Engineer: How does a binder grip a site made largely of loops, where prolines and small residues lie beside exposed backbone and charged arginines? The target is a KipI family sensor histidine kinase inhibitor from Actinomycetes.

Its sequence is: MKIEPYGDSALLVRPGGESAWQIVQRLADALDVPGVTDLVATYDSLLVAFDCVRVGHDELAARIRRLRLENLDAPTVSRRFEIPVVYDGPDLADVAAELGLSEDEVVRLHSGTDWVVRFLGAPAGAPMLDGSPFPARVSRRPRPRTSVPAGSVAVSGTQAVIYPVVSPGGWRLIGRTPLRLVDTSRDPMVPYRPGDRFRFVPVSGARP

The starting minibinder, 78 residues long, is: SRKDDPDFEQVKRIHRQTLEAQALLAAGKTEEFEALAQEVMGQLEPGFEVEEVKTTQEFTEILNTLYKTTKKAIREYQ

Backbone model:
Amino acid sequence: MKIEPYGDSALLVRPGGESAWQIVQRLADALDVPGVTDLVATYDSLLVAFDCVRVGHDELAARIRRLRLENLDAPTVSRRFEIPVVYDGPDLADVAAELGLSEDEVVRLHSGTDWVVRFLGAPAGAPMLDGSPFPARVSRRPRPRTSVPAGSVAVSGTQAVIYPVVSPGGWRLIGRTPLRLVDTSRDPMVPYRPGDRFRFVPVSGARP
Amino acid sequence: SRKDDPDFEQVKRIHRQTLEAQALLAAGKTEEFEALAQEVMGQLEPGFEVEEVKTTQEFTEILNTLYKTTKKAIREYQ
Repeated sequence: MKIEPYGDSALLVRPGGESAWQIVQRLADALDVPGVTDLVATYDSLLVAFDCVRVGHDELAARIRRLRLENLDAPTVSRRFEIPVVYDGPDLADVAAELGLSEDEVVRLHSGTDWVVRFLGAPAGAPMLDGSPFPARVSRRPRPRTSVPAGSVAVSGTQAVIYPVVSPGGWRLIGRTPLRLVDTSRDPMVPYRPGDRFRFVPVSGARP
Repeated sequence: SRKDDPDFEQVKRIHRQTLEAQALLAAGKTEEFEALAQEVMGQLEPGFEVEEVKTTQEFTEILNTLYKTTKKAIREYQ
């Protein structure tokens, strides 16, 4: 695990290896040091911002290394969210063709497994899901859409996502959900965390 | 507290980056604008690569979508 200074008031933590995303999330959940002002998690790195008057680089790095050695557990409770989906996404036929499947087979596979939240993505806590039941990887779009509607259900590689807000994106859109994942009246604004499970449930669409 | 919501902190960060990108573009710093746009896009999806996004107009449209959606979220979350 590499821990490097990032300016005068931050550390960049890169655990390394295939488990880096798990370690990043565990560290982000467990790090509780006075003077830490922000934690910015990416897929494989954690940026730890701090008040350098209250804690120093070396002290904070030592605490982070100690947390890693304590074999941090996954969150205590893993929740399961059922997500209704209308499978009328504009890329569903292309995904089916790429995988050598019918559209109905794609729907059955996508909705037939528990997907696991690995990471919360930008801009607003997008649930980045792993556990693909598909027989092969799904390609990205060659050119991303500049505006993907909120509630869009998508796949790429071995992953799935739901776009919680309008955002640009390059994943293949296979459906949409009427659920509002982001609720700004709540704190936190999304109800799910890394380790939680999503089960997709096909429903009949009545949307224009 | 709302200040303890890491997903809302991410919304604010992305919004600030879209403003920075707008300033770079307005100053004619196209290469720096595109580099910042690529950095922002890398935060959106695992493996969101920018190799297929080639034009300043495409980067601008992507960032404008993010500007609008993050501005709306900041206003609503308060």

Analyst: It has to combine nonpolar fit with hydrogen bonds and charge pairing. Every structure and outcome here is computed, with no affinity measurement behind it. Each candidate carries swaps in the binder and is compared with the template, the best design so far.

Engineer: What does E9→A + L44→H do?

Analyst: Predicted affinity falls sharply. Binder L44, on helix 2, rests against target A122 and P168, while E9 on helix 1 has no steady partner. The candidate has no reliable pose, so its contacts are unknown. Polar histidine may suit that nonpolar patch poorly, but neither swap is isolated.

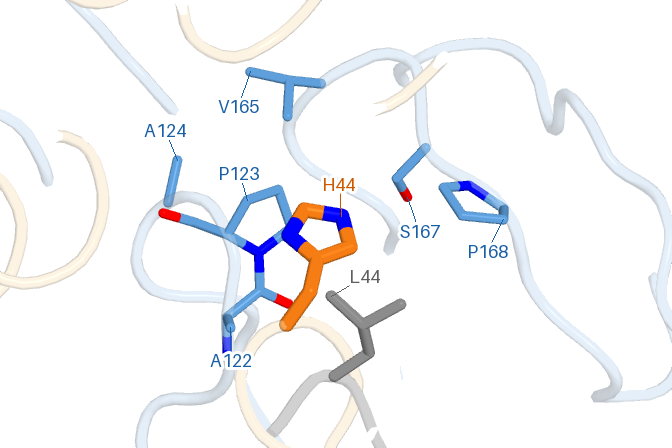
L44→H near target A122 and P168, with the old side chain gray, the new one orange and target residues blue. These views use one predicted model apiece and draw its polar contacts as dashes; the text follows the consensus of the predictions, so the two can differ.

Engineer: And P46→R + I62→L?

Analyst: There is a large fall in predicted affinity, with no dependable pose. The binder's loop residue P46 touches target M128, and I62 on helix 3 meets target T146 and P168. Losing proline's rigidity or moving isoleucine's branch could each disturb the fit.

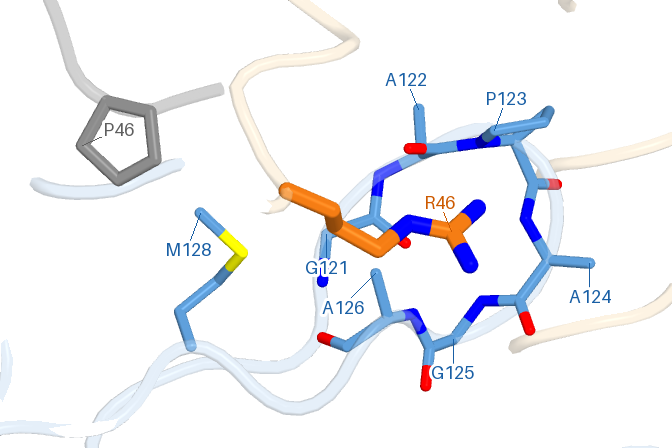
P46→R with target A122, P123 and M128.

Engineer: What about I62→Q alone?

Analyst: Predicted affinity falls steeply, and the binder's placement becomes uncertain. Glutamine puts an amide where isoleucine offers hydrocarbon to target T146 and P168, so this spot probably prefers a nonpolar group.

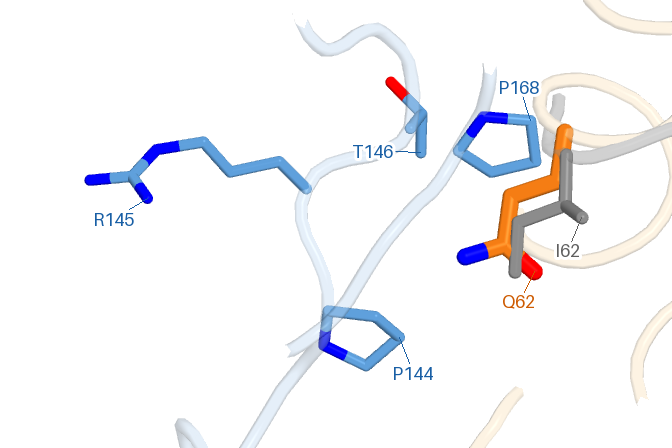
I62→Q beside target T146 and P168.

Engineer: How does Q10→R fare?

Analyst: It sends predicted affinity far down. Binder Q10, on helix 1, lies against target A122. Arginine may be too long or too charged for that loop, though no trustworthy pose shows which.

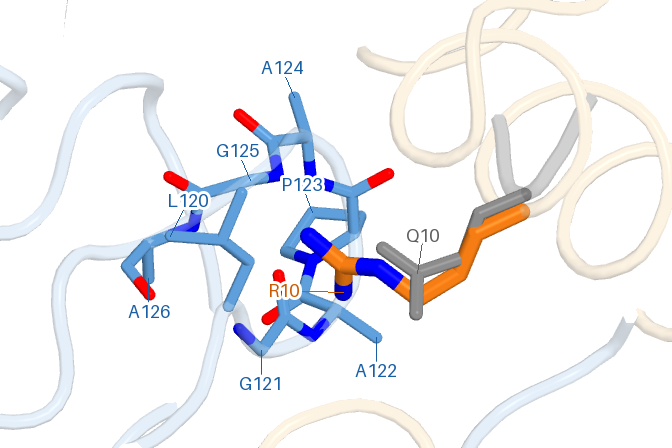
Q10→R alongside target L120 through A126.

Engineer: What happens with E45→R + E58→K?

Analyst: Predicted affinity falls heavily, and no clear pose emerges. The binder's loop residue E45 forms a salt bridge with target R140 and hydrogen bonds to Y163, W171 and the G170 backbone. Binder E58, on helix 3, pairs with target R143. Both swaps put positive charge by an arginine, so repulsion is plausible at either.

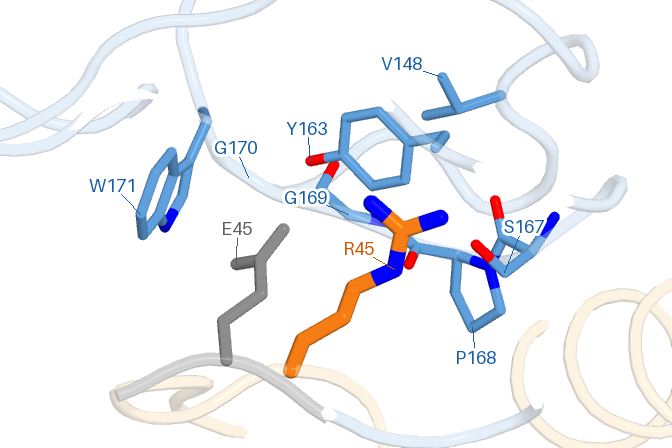
E45→R near target Y163, G170 and W171.

Engineer: And F8→R + Y77→K?

Analyst: The loss in predicted affinity is large. Binder F8 on helix 1 and Y77 on helix 3 both touch target M189, and the tyrosine also meets target T184. Charged chains probably replace those rings poorly, but the pose is unresolved and the effects cannot be separated.

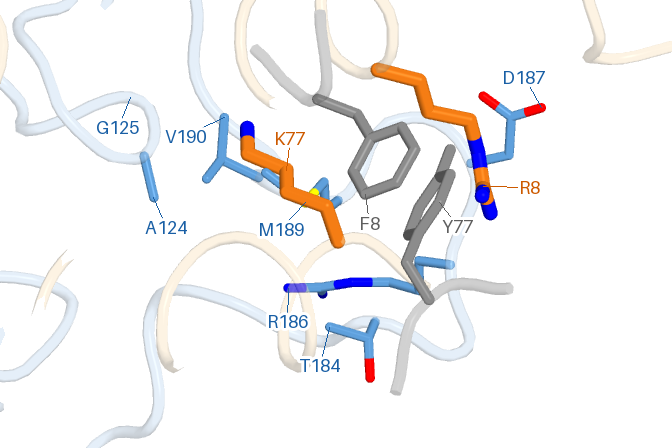
F8→R + Y77→K around target T184 and M189.

Engineer: What comes of F48→Y + E61→F?

Analyst: Predicted affinity drops a long way, without a settled pose. The binder's loop residue F48 sits against target P144 and G169, and E61 on helix 3 against target T146. Either the added hydroxyl or the new ring might crowd these loops.

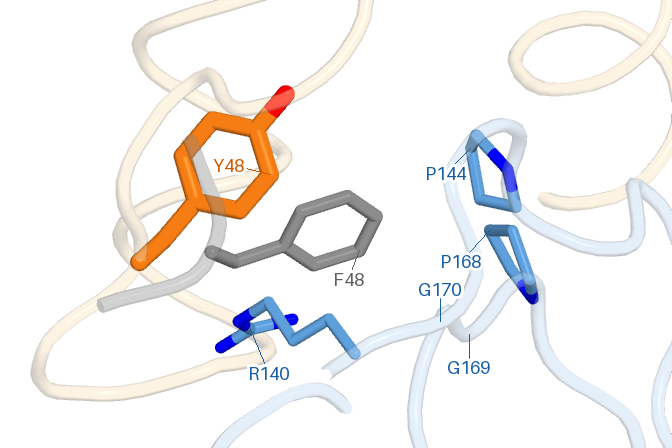
F48→Y beside target P144 and G169.

Engineer: What about L44→V?

Analyst: Predicted affinity rises sharply, and this becomes the template. Where leucine presses on target A122 and P168, valine only grazes them and P123. Nearby, binder P46 gains a backbone hydrogen bond to target W171, and binder E52 a salt bridge to target R140. Some contacts go, including binder E45's hydrogen bond to target W171. The smaller side chain may let the adjoining loop settle better.

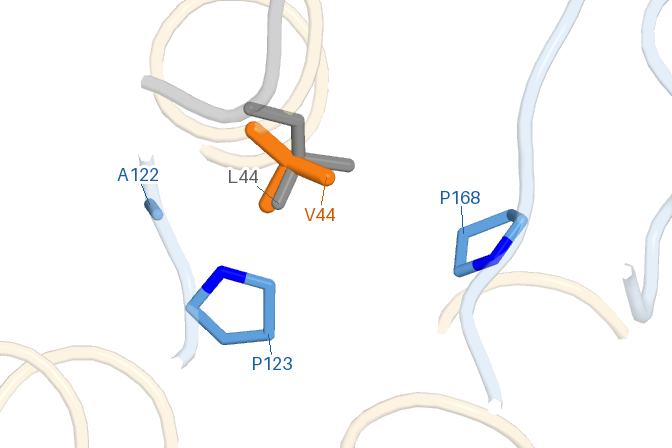
L44→V with target A122, P123 and P168.

Engineer: How does I62→A compare?

Analyst: It falls far below the new template in predicted affinity, with no reliable pose. Alanine is nonpolar but probably too short to fill the space by target T146 and P168. Together with the glutamine result, this suggests that both bulk and hydrophobicity matter.

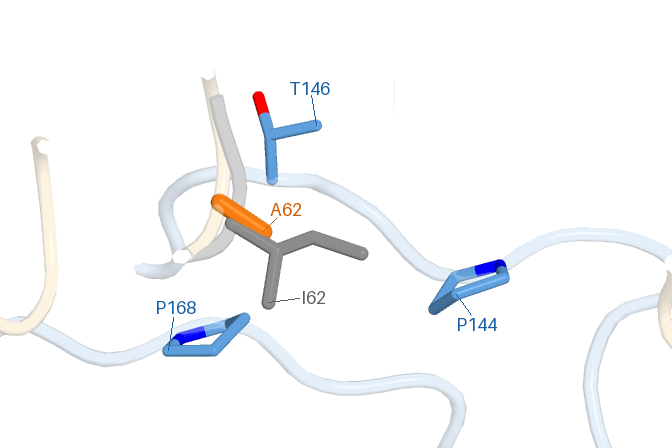
I62→A near target P144, T146 and P168.

Engineer: And E58→P + L66→H?

Analyst: A steep fall in predicted affinity follows, and the placement is uncertain. Proline removes the charge that pairs with target R143 and may distort helix 3. On the same helix, histidine brings polarity where leucine touches target P168. Either could be responsible.

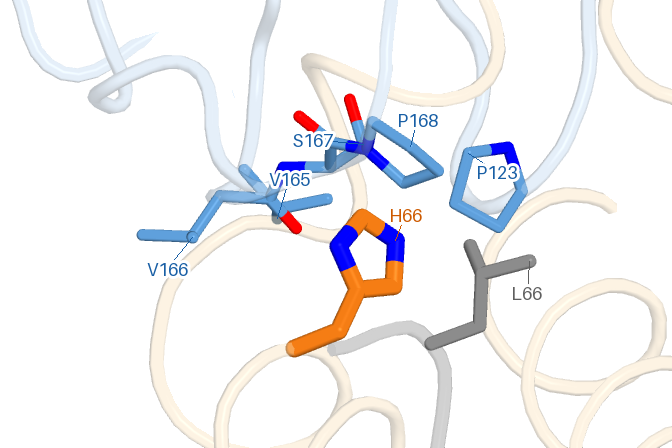
L66→H beside target P123 and P168.

Engineer: What does V11→G + E45→I do?

Analyst: Predicted affinity falls greatly, leaving no dependable pose. Binder V11, on helix 1, touches target A124 and shares a backbone hydrogen bond with target P123. Glycine may loosen that helix, while isoleucine cannot make glutamate's salt bridge to target R140.

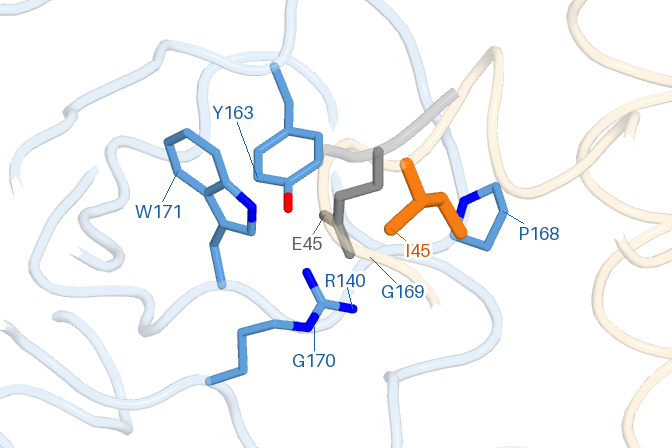
E45→I among target R140, Y163 and W171.

Engineer: How about D5→Y?

Analyst: Predicted affinity holds about level, so the template stays. In the binder's opening loop, tyrosine keeps the contact with target P188 and removes a negative charge near target D187, but loses a hydrogen bond to the target's M189 backbone. These effects may cancel.

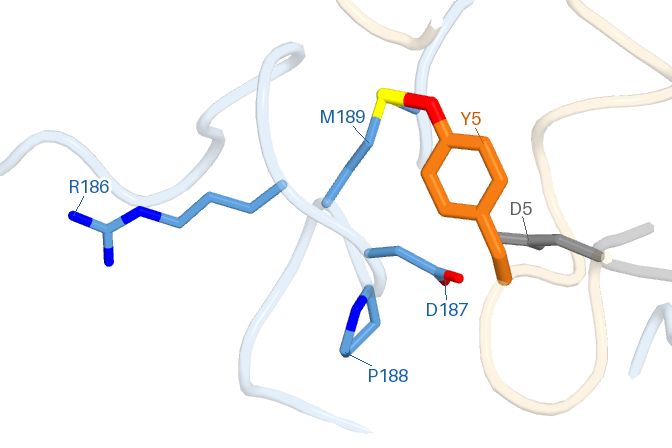
D5→Y alongside target D187, P188 and M189.

Engineer: And E45→M?

Analyst: Predicted affinity falls sharply, with no clear pose. Methionine has roughly glutamate's reach but cannot reproduce its salt bridge to target R140 or its hydrogen bonds. Filling the space is apparently insufficient.

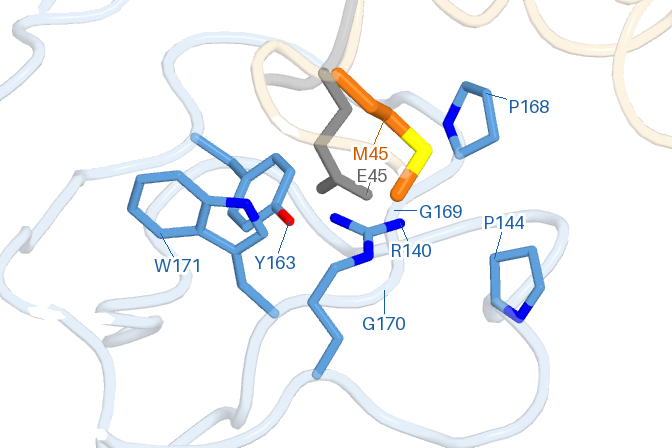
E45→M near target R140, Y163 and G170.

Engineer: And E45→D?

Analyst: This brings a large rise in predicted affinity and joins L44→V in the template. Aspartate keeps the bridge to target R140 and the bond to the G170 backbone, while giving up target Y163 and W171. Binder V44 now sits against target P123 and P168, and binder Q10 bonds to the target's G125 backbone. A shorter acid may allow a closer approach.

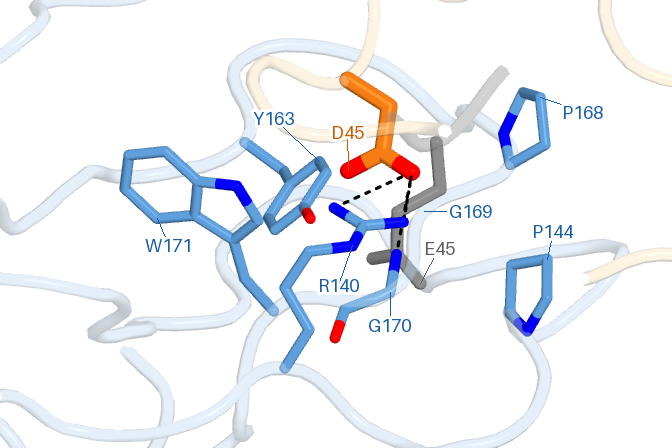
E45→D with target R140, G169 and G170.

Engineer: What happens with D7→Q + E9→K?

Analyst: Predicted affinity rises, and both helix 1 swaps enter the template. Binder D7 only brushes the target, whereas Q7 nestles against target L120, G125, M189 and V190. A neutral amide may suit that nonpolar surface better. Binder K9, like the glutamate before it, has no steady contact, but its contribution cannot be excluded.

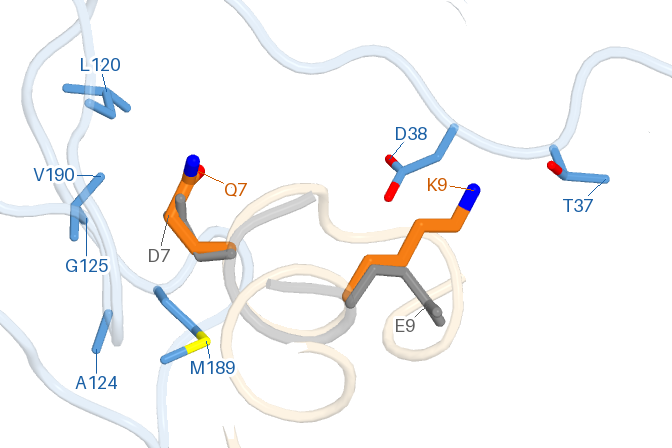
D7→Q + E9→K with target L120, G125, M189 and V190.

Engineer: How does D45→N fare?

Analyst: Predicted affinity falls steeply, so the template stands. Asparagine is similar in size but uncharged. It leaves target R140 and G170 for F119, G121 and M128, with a backbone hydrogen bond to target A122. The charge seems to hold this binder loop in place.

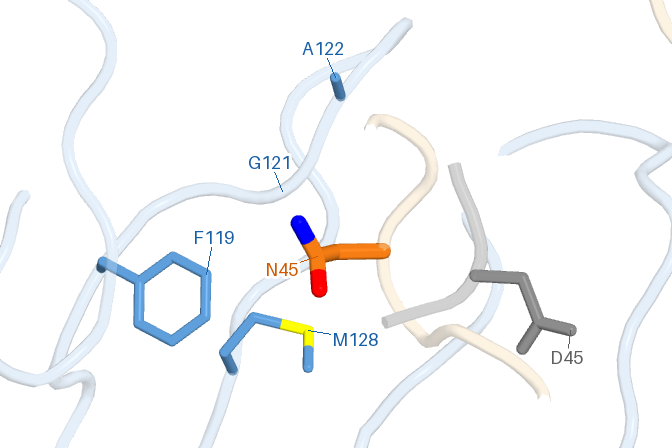
D45→N near target F119, G121, A122 and M128.

Engineer: Which design is best overall?

Analyst: The one carrying D7→Q + E9→K + L44→V + E45→D, with a confidently modelled interface and predicted affinity far above the start.

Its sequence is: SRKDDPQFKQVKRIHRQTLEAQALLAAGKTEEFEALAQEVMGQVDPGFEVEEVKTTQEFTEILNTLYKTTKKAIREYQ

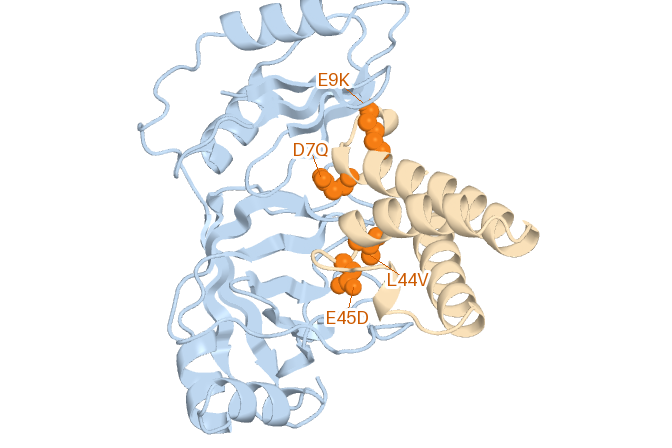
The final complex, with the target pale blue, the binder pale orange and side chains that differ from the start as orange spheres.

Engineer: So what does this target want from a binder?

Analyst: The predictions favor an acid at binder position 45, preferably aspartate, facing target R140. Around target P168, they favor compact valine at binder position 44 and bulky, nonpolar isoleucine at 62. Glutamine suits binder position 10, beside the backbone around target A122, and probably position 7 too.

Paired swaps give weaker support for keeping the binder's P46, F48, L66, acidic E58 and aromatic Y77. The predictions argue most directly against removing the binder's charge at 45, putting a tiny or polar side chain at 62, or placing arginine at 10.